The target is a Tsi6 family immunity protein from Thalassolituus.

Target sequence: MSDYNEKYDLLVSSAVAALEELKKFENQGSSYPWVESIKNQIEFIKTHAENRKNPVKELGNGKTFNYGIVSSRNLTSPDEEVLKDKLDDVTENLQNVWDD

Starting nanobody, numbered sequentially along the chain: EVQLVESGGGLVQPGGSLRLSCAASGRTRIIAAMAWFRQAPGQEREFVAGIRWRSGSTLYADSVRGRFTNSRDNSKNTLYLQMNSLRAEDTAVYYCAAGILPKNGRRFLPEDMDYWGQGTLVTVSS

Modelled complex:
């Protein structure tokens, strides 16, 4: 069943999964500013989605997330595809709340 | 990671019609919006029409509203621009663009687009 709460639940779920993969990525010995930037953006999305608020509107006028470009530039090896896929899941679910 | 290929440009008389296509390939699951821009010689690239991919919500420049229609075919990841009642002022290179993350606001700015096609020329002349 698809409804207003379901799409925000899916967004939260995908954000949690992405944050778990980011934690694994950091535990492999790398703590870079760009990793922290992605993590902060996904945490922002998770927090607002938990409150059923559209994260795109909560950013403010003219602002956008950039974790998609940051991940494309920095997650370039086959071993990093799981993290990249989890970030893409967030992006897909974010689109479903965009018009709210 | 996303490739855009335009087609359908050509020469047409004033009052005529053309249909442009933009086929997206590659990492298409993350495309959030697609749009058409155009650039006439000596002018800046200007917005023509845009669509939010999942919802189908569309926006048109005032100069084309009522004459141009955006549509999409999700199964082919293809954006169409139906251009009717063409005028000499519509002569330009038309570019397809895609953005991969939702943007706040109901505007499509060139700097917000992440991928661009090579363009297709539309000439409206007698």
């Amino acid at each position: 069943m698809s409804d207003y709460n379901e799409k925000y639940d899916l967004l939260v779920s995908s954000a949690v999964a992405a944050l778990e993969e980011l934690k694994k990525f950091e535990n492999q010995g790398s703590s870079y500013p760009w990793v922290e930037s992605i993590k902060n953006q996904i945490e922002f999305i998770k927090t607002h989605a938990e409150n059923r608020k559209n994260p795109v509107k909560e950013l403010g006028n003219g602002k956008t997330f950039n974790y998609g470009i940051v991940s494309s530039r920095n997650l370039t090896s086959p071993d990093e595809e799981v993290l990249k896929d989890k970030l893409d899941d967030v992006t897909e679910n974010l689109q479903n709340v965009w018009d709210d | 990671e996303v490739q855009l290929v335009e087609s359908g440009g050509g020469l047409v008389q004033p009052g005529g019609s053309l249909r442009l296509s933009c086929a997206a390939s590659g990492r298409t699951r993350i495309i959030a919006a697609m749009a058409w821009f155009r650039q006439a010689p000596g002018q800046e690239r200007e917005f023509v029409a845009g669509i939010r991919w999942r919802s189908g919500s569309t926006l048109y420049a005032d100069s084309v509203r009522g004459r141009f229609t955006n549509s999409r075919d999700n199964s082919k990841n293809t954006l169409y621009l139906q251009m009717n009642s063409l005028r000499a002022e519509d002569t330009a290179v038309y570019y397809c663009a895609a953005g991969i993350l939702p943007k706040n606001g109901r505007r499509f700015l060139p700097e917000d687009m992440d991928y661009w096609g090579q363009g297709t020329l539309v000439t409206v002349s007698s």

All structures and binding changes here come from computer predictions, not from experiments.

## Mutant 1

Changing the nanobody's isoleucine 31 to leucine and asparagine 104 to phenylalanine is predicted to impair binding severely. In the starting design, Ile31 in CDR1 makes a backbone hydrogen bond to the target's Gln95, while Asn104 in CDR3 rests against Val56 and hydrogen-bonds to the Gly60 backbone. A phenyl ring cannot form that bond, but with no reliable pose for the mutant, the cause is uncertain.

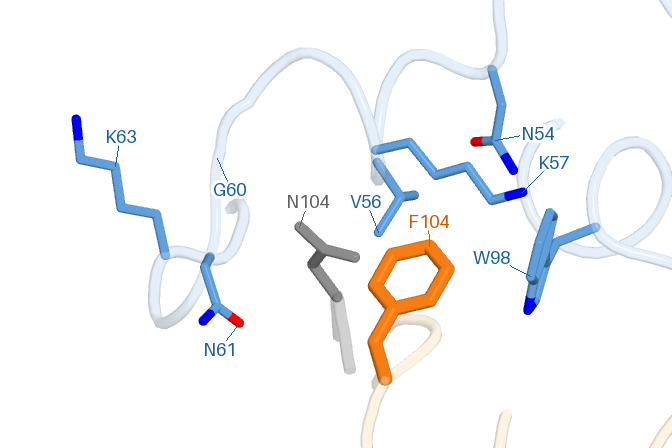
Asparagine 104 to phenylalanine near Val56 and Gly60, with the old side chain gray, the new one orange and target residues blue. Only one of the repeated predictions is pictured each time, with dashes for its possible hydrogen bonds; a bond that most other predictions lack is treated as absent in the text.

## Mutant 2

With arginine 54 to serine, leucine 101 to phenylalanine and aspartate 114 to leucine, the modelled interaction gets far weaker. Originally, Arg54 in CDR2 hydrogen-bonds to the target's Asn96, Leu101 nestles against Phe65, Tyr67 and Thr91, and Asp114 touches Ile69. The mutant's placement is too uncertain to single out an edit.

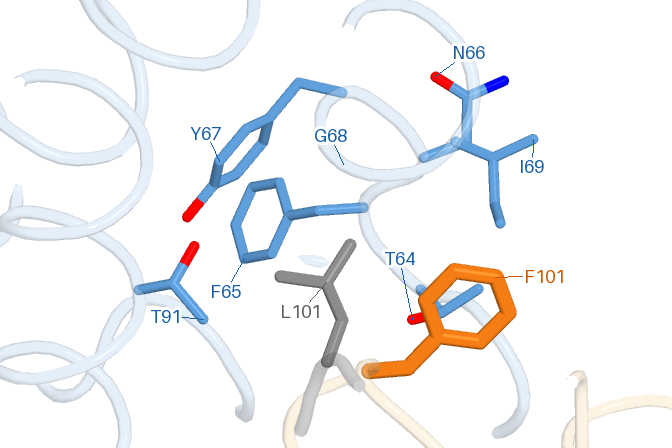
Leucine 101 to phenylalanine, overlaid on the earlier pose beside the target's Phe65, Tyr67 and Thr91.

## Mutant 3

Together, alanine 32 to phenylalanine, arginine 52 to valine and leucine 101 to methionine are predicted to improve binding. Phe32 offers the target's Gln95 and Trp98 a broader surface than alanine did. Flexible Met101 keeps leucine's contacts with Phe65, Tyr67 and Thr91, trading Asn66 for Thr64. Val52 gives up arginine's contact with Trp98 and its salt bridge to the target's Asp99.

Better packing and new backbone hydrogen bonds to the target's Gln95 and Gly62 may outweigh that loss, though no edit can take sole credit. All three carry forward as the running best.

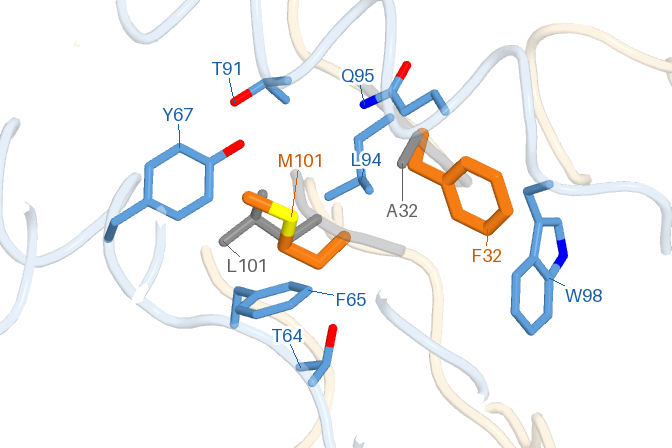
Leucine 101 to methionine and alanine 32 to phenylalanine, with the target's Phe65, Tyr67, Gln95 and Trp98.

## Mutant 4

Proline 102 to valine plus asparagine 104 to tyrosine gives a nanobody predicted to bind more weakly than the running best. Pro102 lies against the target's Val56, Gln95 and Trp98, with a backbone hydrogen bond to Thr64. Valine keeps Val56 but bonds to Phe65 instead, and Tyr104 loses asparagine's backbone bond to Gly62. The pose shifts, suggesting that the original pair helps seat CDR3.

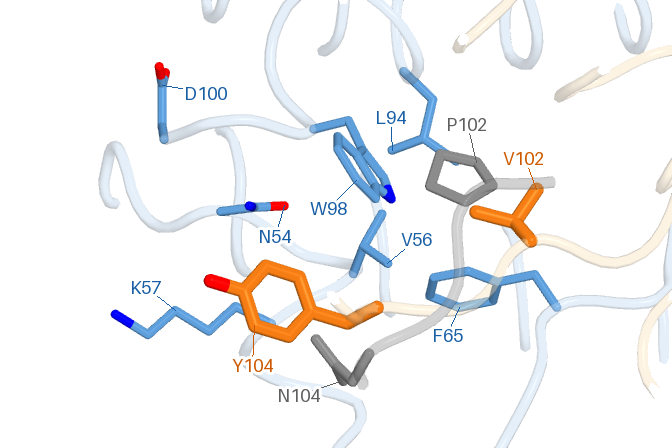
Asparagine 104 to tyrosine and proline 102 to valine, near the target's Val56, Lys57 and Phe65.

## Mutant 5

Isoleucine 100 to methionine and aspartate 114 to serine, both in CDR3, sharply weaken the modelled interaction. Met100 still meets the target's Gly68 and adds Ile69, but lacks isoleucine's backbone hydrogen bond to Gln95. The shorter Ser114 only grazes Ile69. Either loss could matter.

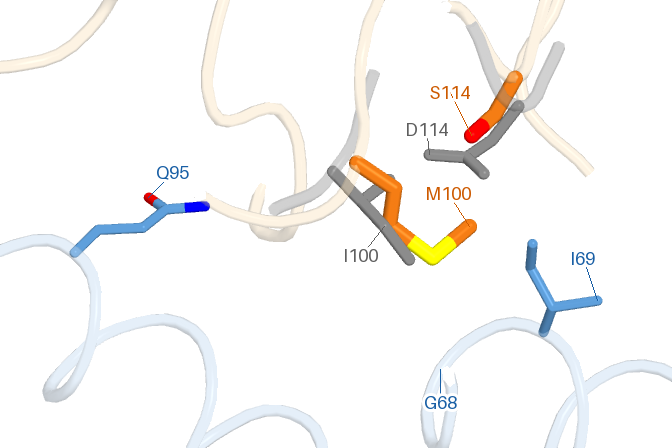
Isoleucine 100 to methionine and aspartate 114 to serine, beside the target's Gly68, Ile69 and Gln95.

## Mutant 6

Phenylalanine 32 to alanine, lysine 103 to arginine and proline 110 to leucine are jointly predicted to impair binding. Arg103 touches the target's Thr64 just as lysine did, and position 110 stays off the interface. The clearest loss is that Ala32 no longer reaches the target's Trp98, which hints that the aromatic ring is useful.

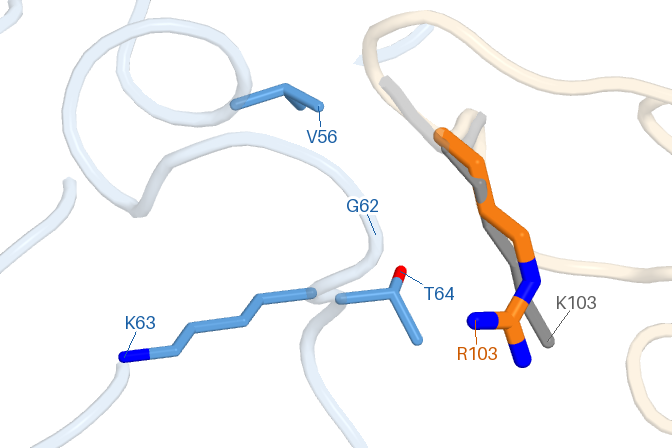
Lysine 103 to arginine, beside the target's Gly62, Lys63 and Thr64.

## Mutant 7

After isoleucine 31 to phenylalanine and asparagine 104 to threonine, the nanobody is predicted to bind far more weakly. Either residue at 31 merely brushes the target's Gln95. Thr104 stays against Lys57, adds Trp98 and hydrogen-bonds to Asn61 and Gly62, although asparagine's backbone-to-backbone link with Gly62 is gone. These contacts do not explain so large a drop.

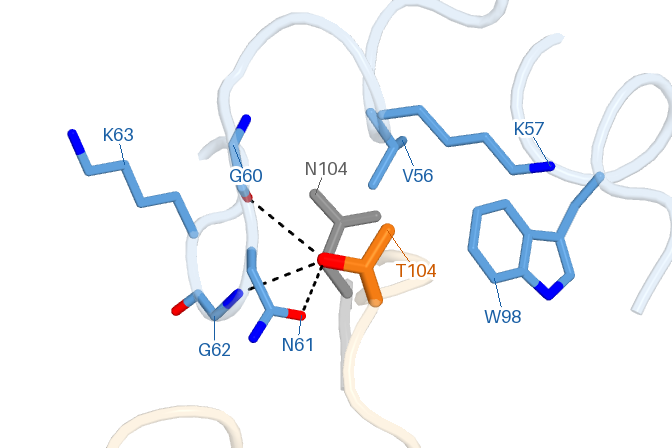
Asparagine 104 to threonine, among the target's Lys57, Asn61, Gly62 and Trp98.

## Mutant 8

Arginine 27 to tryptophan with arginine 106 to lysine is predicted to impair binding heavily, and no dependable pose emerges. In the running best, Arg27 in CDR1 forms salt bridges with the target's Glu81, Asp85 and Asp88, and Arg106 pairs with the target's Asp100. Lysine keeps its charge, whereas neutral tryptophan plausibly suits the acidic patch poorly.

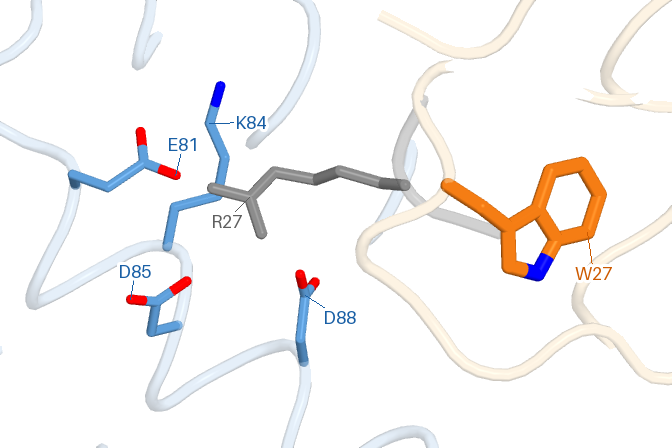
Arginine 27 to tryptophan, overlaid on the earlier pose near the target's Glu81, Asp85 and Asp88.

## Mutant 9

The modelled interaction also gets much weaker with arginine 27 to lysine and arginine 29 to phenylalanine. Arg29 forms salt bridges with the target's Asp89 and Glu92, which phenylalanine cannot do. Lys27 stays positive, but lacks arginine's broad hydrogen-bonding head. The mutant has no trustworthy pose to test either explanation.

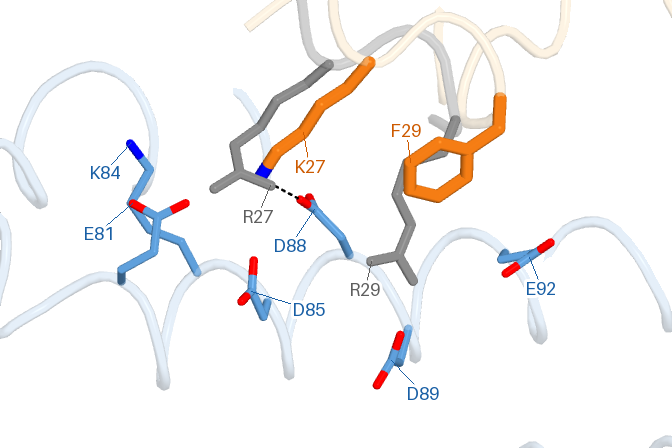
Arginine 27 to lysine and arginine 29 to phenylalanine, facing the target's Asp85, Asp88, Asp89 and Glu92.

## Mutant 10

Combining arginine 29 to asparagine, phenylalanine 32 to leucine and proline 102 to leucine greatly weakens predicted binding and leaves the pose unresolved. Asparagine removes the charge facing the target's Asp89 and Glu92. The leucines replace rings that lay against Gln95 and Trp98, so shape may suffer too.

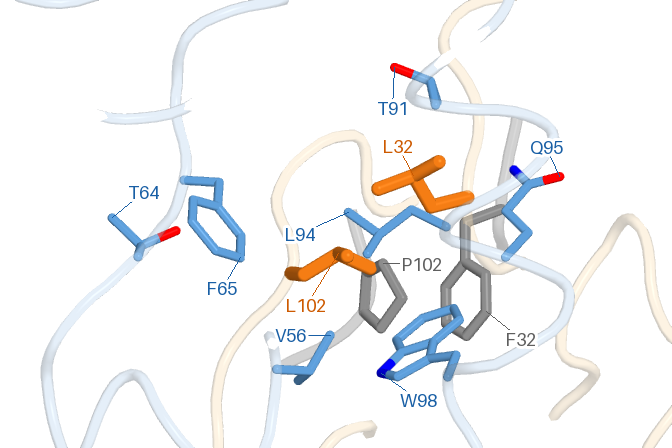
Proline 102 to leucine and phenylalanine 32 to leucine, near the target's Val56, Gln95 and Trp98.

## Mutant 11

A mutant carrying arginine 29 to aspartate and isoleucine 31 to leucine is predicted to bind much more weakly, with no convincing placement. Ile31 hardly meets the target, so suspicion falls on position 29. Aspartate would put a negative charge beside the target's Asp88, Asp89 and Glu92, although Leu31 also featured in mutant 1 and cannot be cleared.

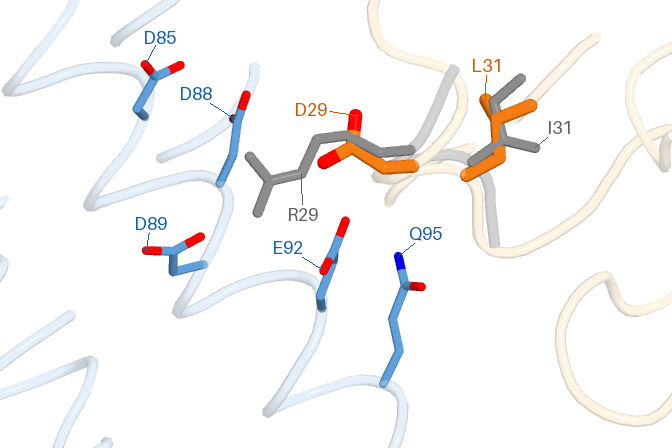
Arginine 29 to aspartate and isoleucine 31 to leucine, overlaid on the earlier pose by the target's Asp89, Glu92 and Gln95.

## Mutant 12

Arginine 29 to tyrosine, proline 102 to lysine and lysine 103 to serine are predicted to impair binding drastically. Tyrosine cannot replace the salt bridges to the target's Asp89 and Glu92, Lys102 brings charge to the largely nonpolar patch at Val56 and Trp98, and Ser103 offers Thr64 less surface. Without a settled pose, these remain possibilities.

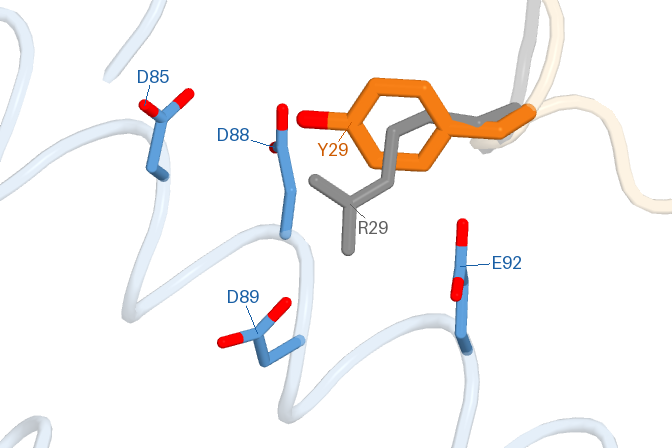
Arginine 29 to tyrosine, overlaid on the earlier pose near the target's Asp88, Asp89 and Glu92.

## Mutant 13

With arginine 54 to glutamine and lysine 103 to leucine, predicted binding falls steeply and the pose becomes unreliable. Arg54 hydrogen-bonds to the target's backbone at Gln95 and Trp98, which the shorter glutamine may not reach. Leucine might also fit differently from lysine against Thr64.

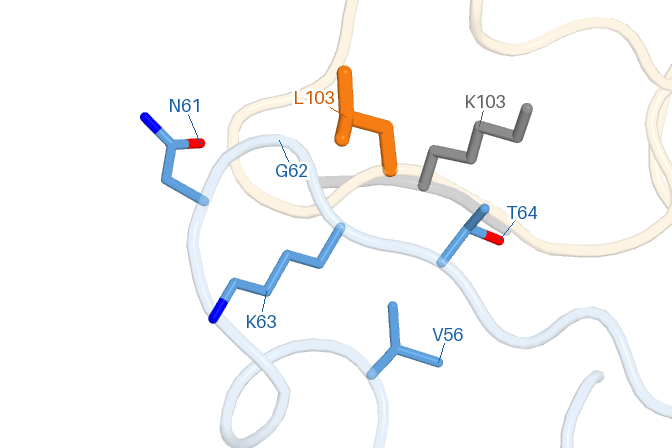
Lysine 103 to leucine, beside the target's Gly62, Lys63 and Thr64.

## Mutant 14

Glycine 99 to arginine together with lysine 103 to isoleucine is predicted to bind more tightly. The nanobody's position 99 makes no lasting target contact before or after, while Ile103 keeps the target's Thr64 and adds Gly62. Elsewhere, Met101 reaches the target's Leu94 and Arg54 hydrogen-bonds to Asn96.

Isoleucine's branching near the backbone may suit this spot, or Arg99 may shape CDR3 indirectly. Both edits join the running best.

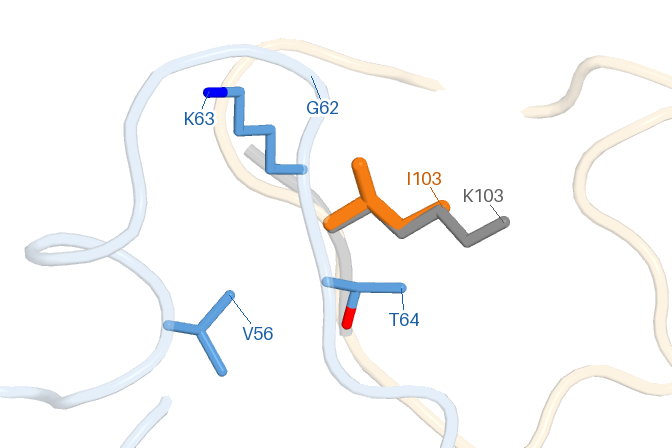
Lysine 103 to isoleucine, beside the target's Gly62, Lys63 and Thr64.

## Mutant 15

Methionine 101 to isoleucine and asparagine 104 to proline make the modelled interaction far weaker, with no credible pose. Met101 spans the target's Thr64, Phe65, Tyr67, Thr91 and Leu94, which shorter, branched isoleucine may struggle to cover. Proline has no backbone NH and restricts the loop, so it could disrupt Asn104's backbone bond to the target's Gly62.

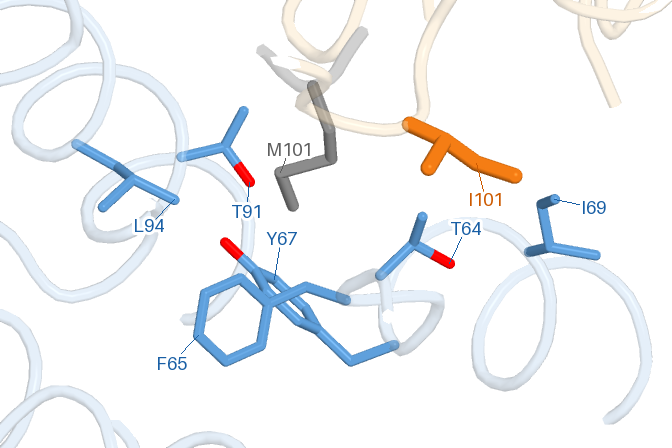
Methionine 101 to isoleucine, among the target's Phe65, Tyr67, Thr91 and Leu94.

## Mutant 16

Isoleucine 30 to histidine and arginine 106 to threonine are predicted to weaken binding substantially. His30 keeps isoleucine's contacts with the target's Asp88, Thr91 and Gln95, and adds Glu92 and a hydrogen bond to the Asp88 backbone. However, Thr106 loses arginine's contact with Gly62, Arg29 stops resting against Asp88, and Met101 leaves Leu94. An extra hydrogen bond apparently does not compensate.

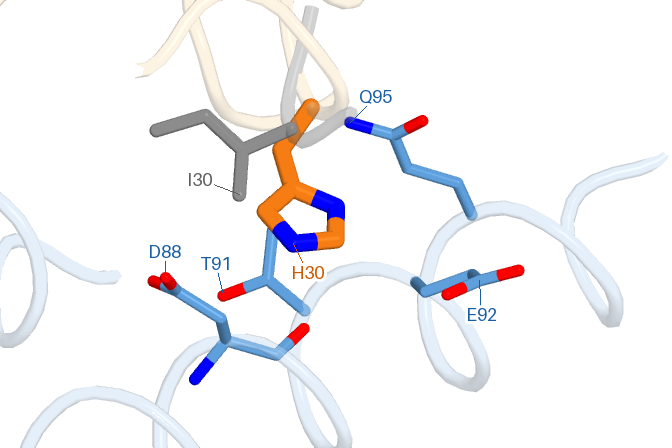
Isoleucine 30 to histidine, near the target's Asp88, Thr91, Glu92 and Gln95.

## What the predictions favor

The best design overall is mutant 14, which carries Phe32, Val52, Arg99, Met101 and Ile103. It is predicted to bind much more tightly than the starting nanobody, though confidence in its interface is only moderate.

Final sequence: EVQLVESGGGLVQPGGSLRLSCAASGRTRIIFAMAWFRQAPGQEREFVAGIVWRSGSTLYADSVRGRFTNSRDNSKNTLYLQMNSLRAEDTAVYYCAARIMPINGRRFLPEDMDYWGQGTLVTVSS

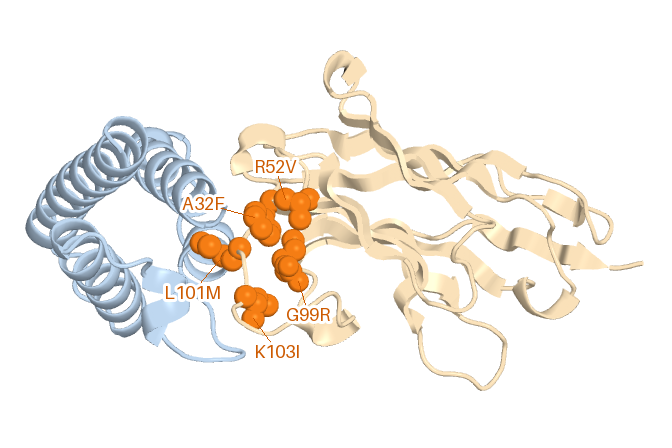
The final complex, with the target pale blue, the nanobody pale orange and side chains that differ from the start as orange spheres.

Because edits always came in groups, each preference is an inference. The predictions favor arginines at nanobody positions 27 and 29, facing the target's acidic Asp88, Asp89 and Glu92, with Glu1 pairing with the target's Lys84. They favor an aromatic ring at 32 against the target's Trp98, and Arg54 reaching Gln95 and Asn96.

In CDR3, they favor flexible, nonpolar Met101 against the target's Phe65, Tyr67 and Leu94, and Ile103 beside Gly62 and Thr64. Pro102 and Asn104 seem to position the loop for backbone hydrogen bonds to Thr64 and Gly62, while Ile30 and Ile100 supply packing and backbone bonds to Gln95.

The edits to avoid, on this evidence, are those that remove or reverse the positive charge in CDR1, shorten Arg54, or replace Pro102 or Asn104.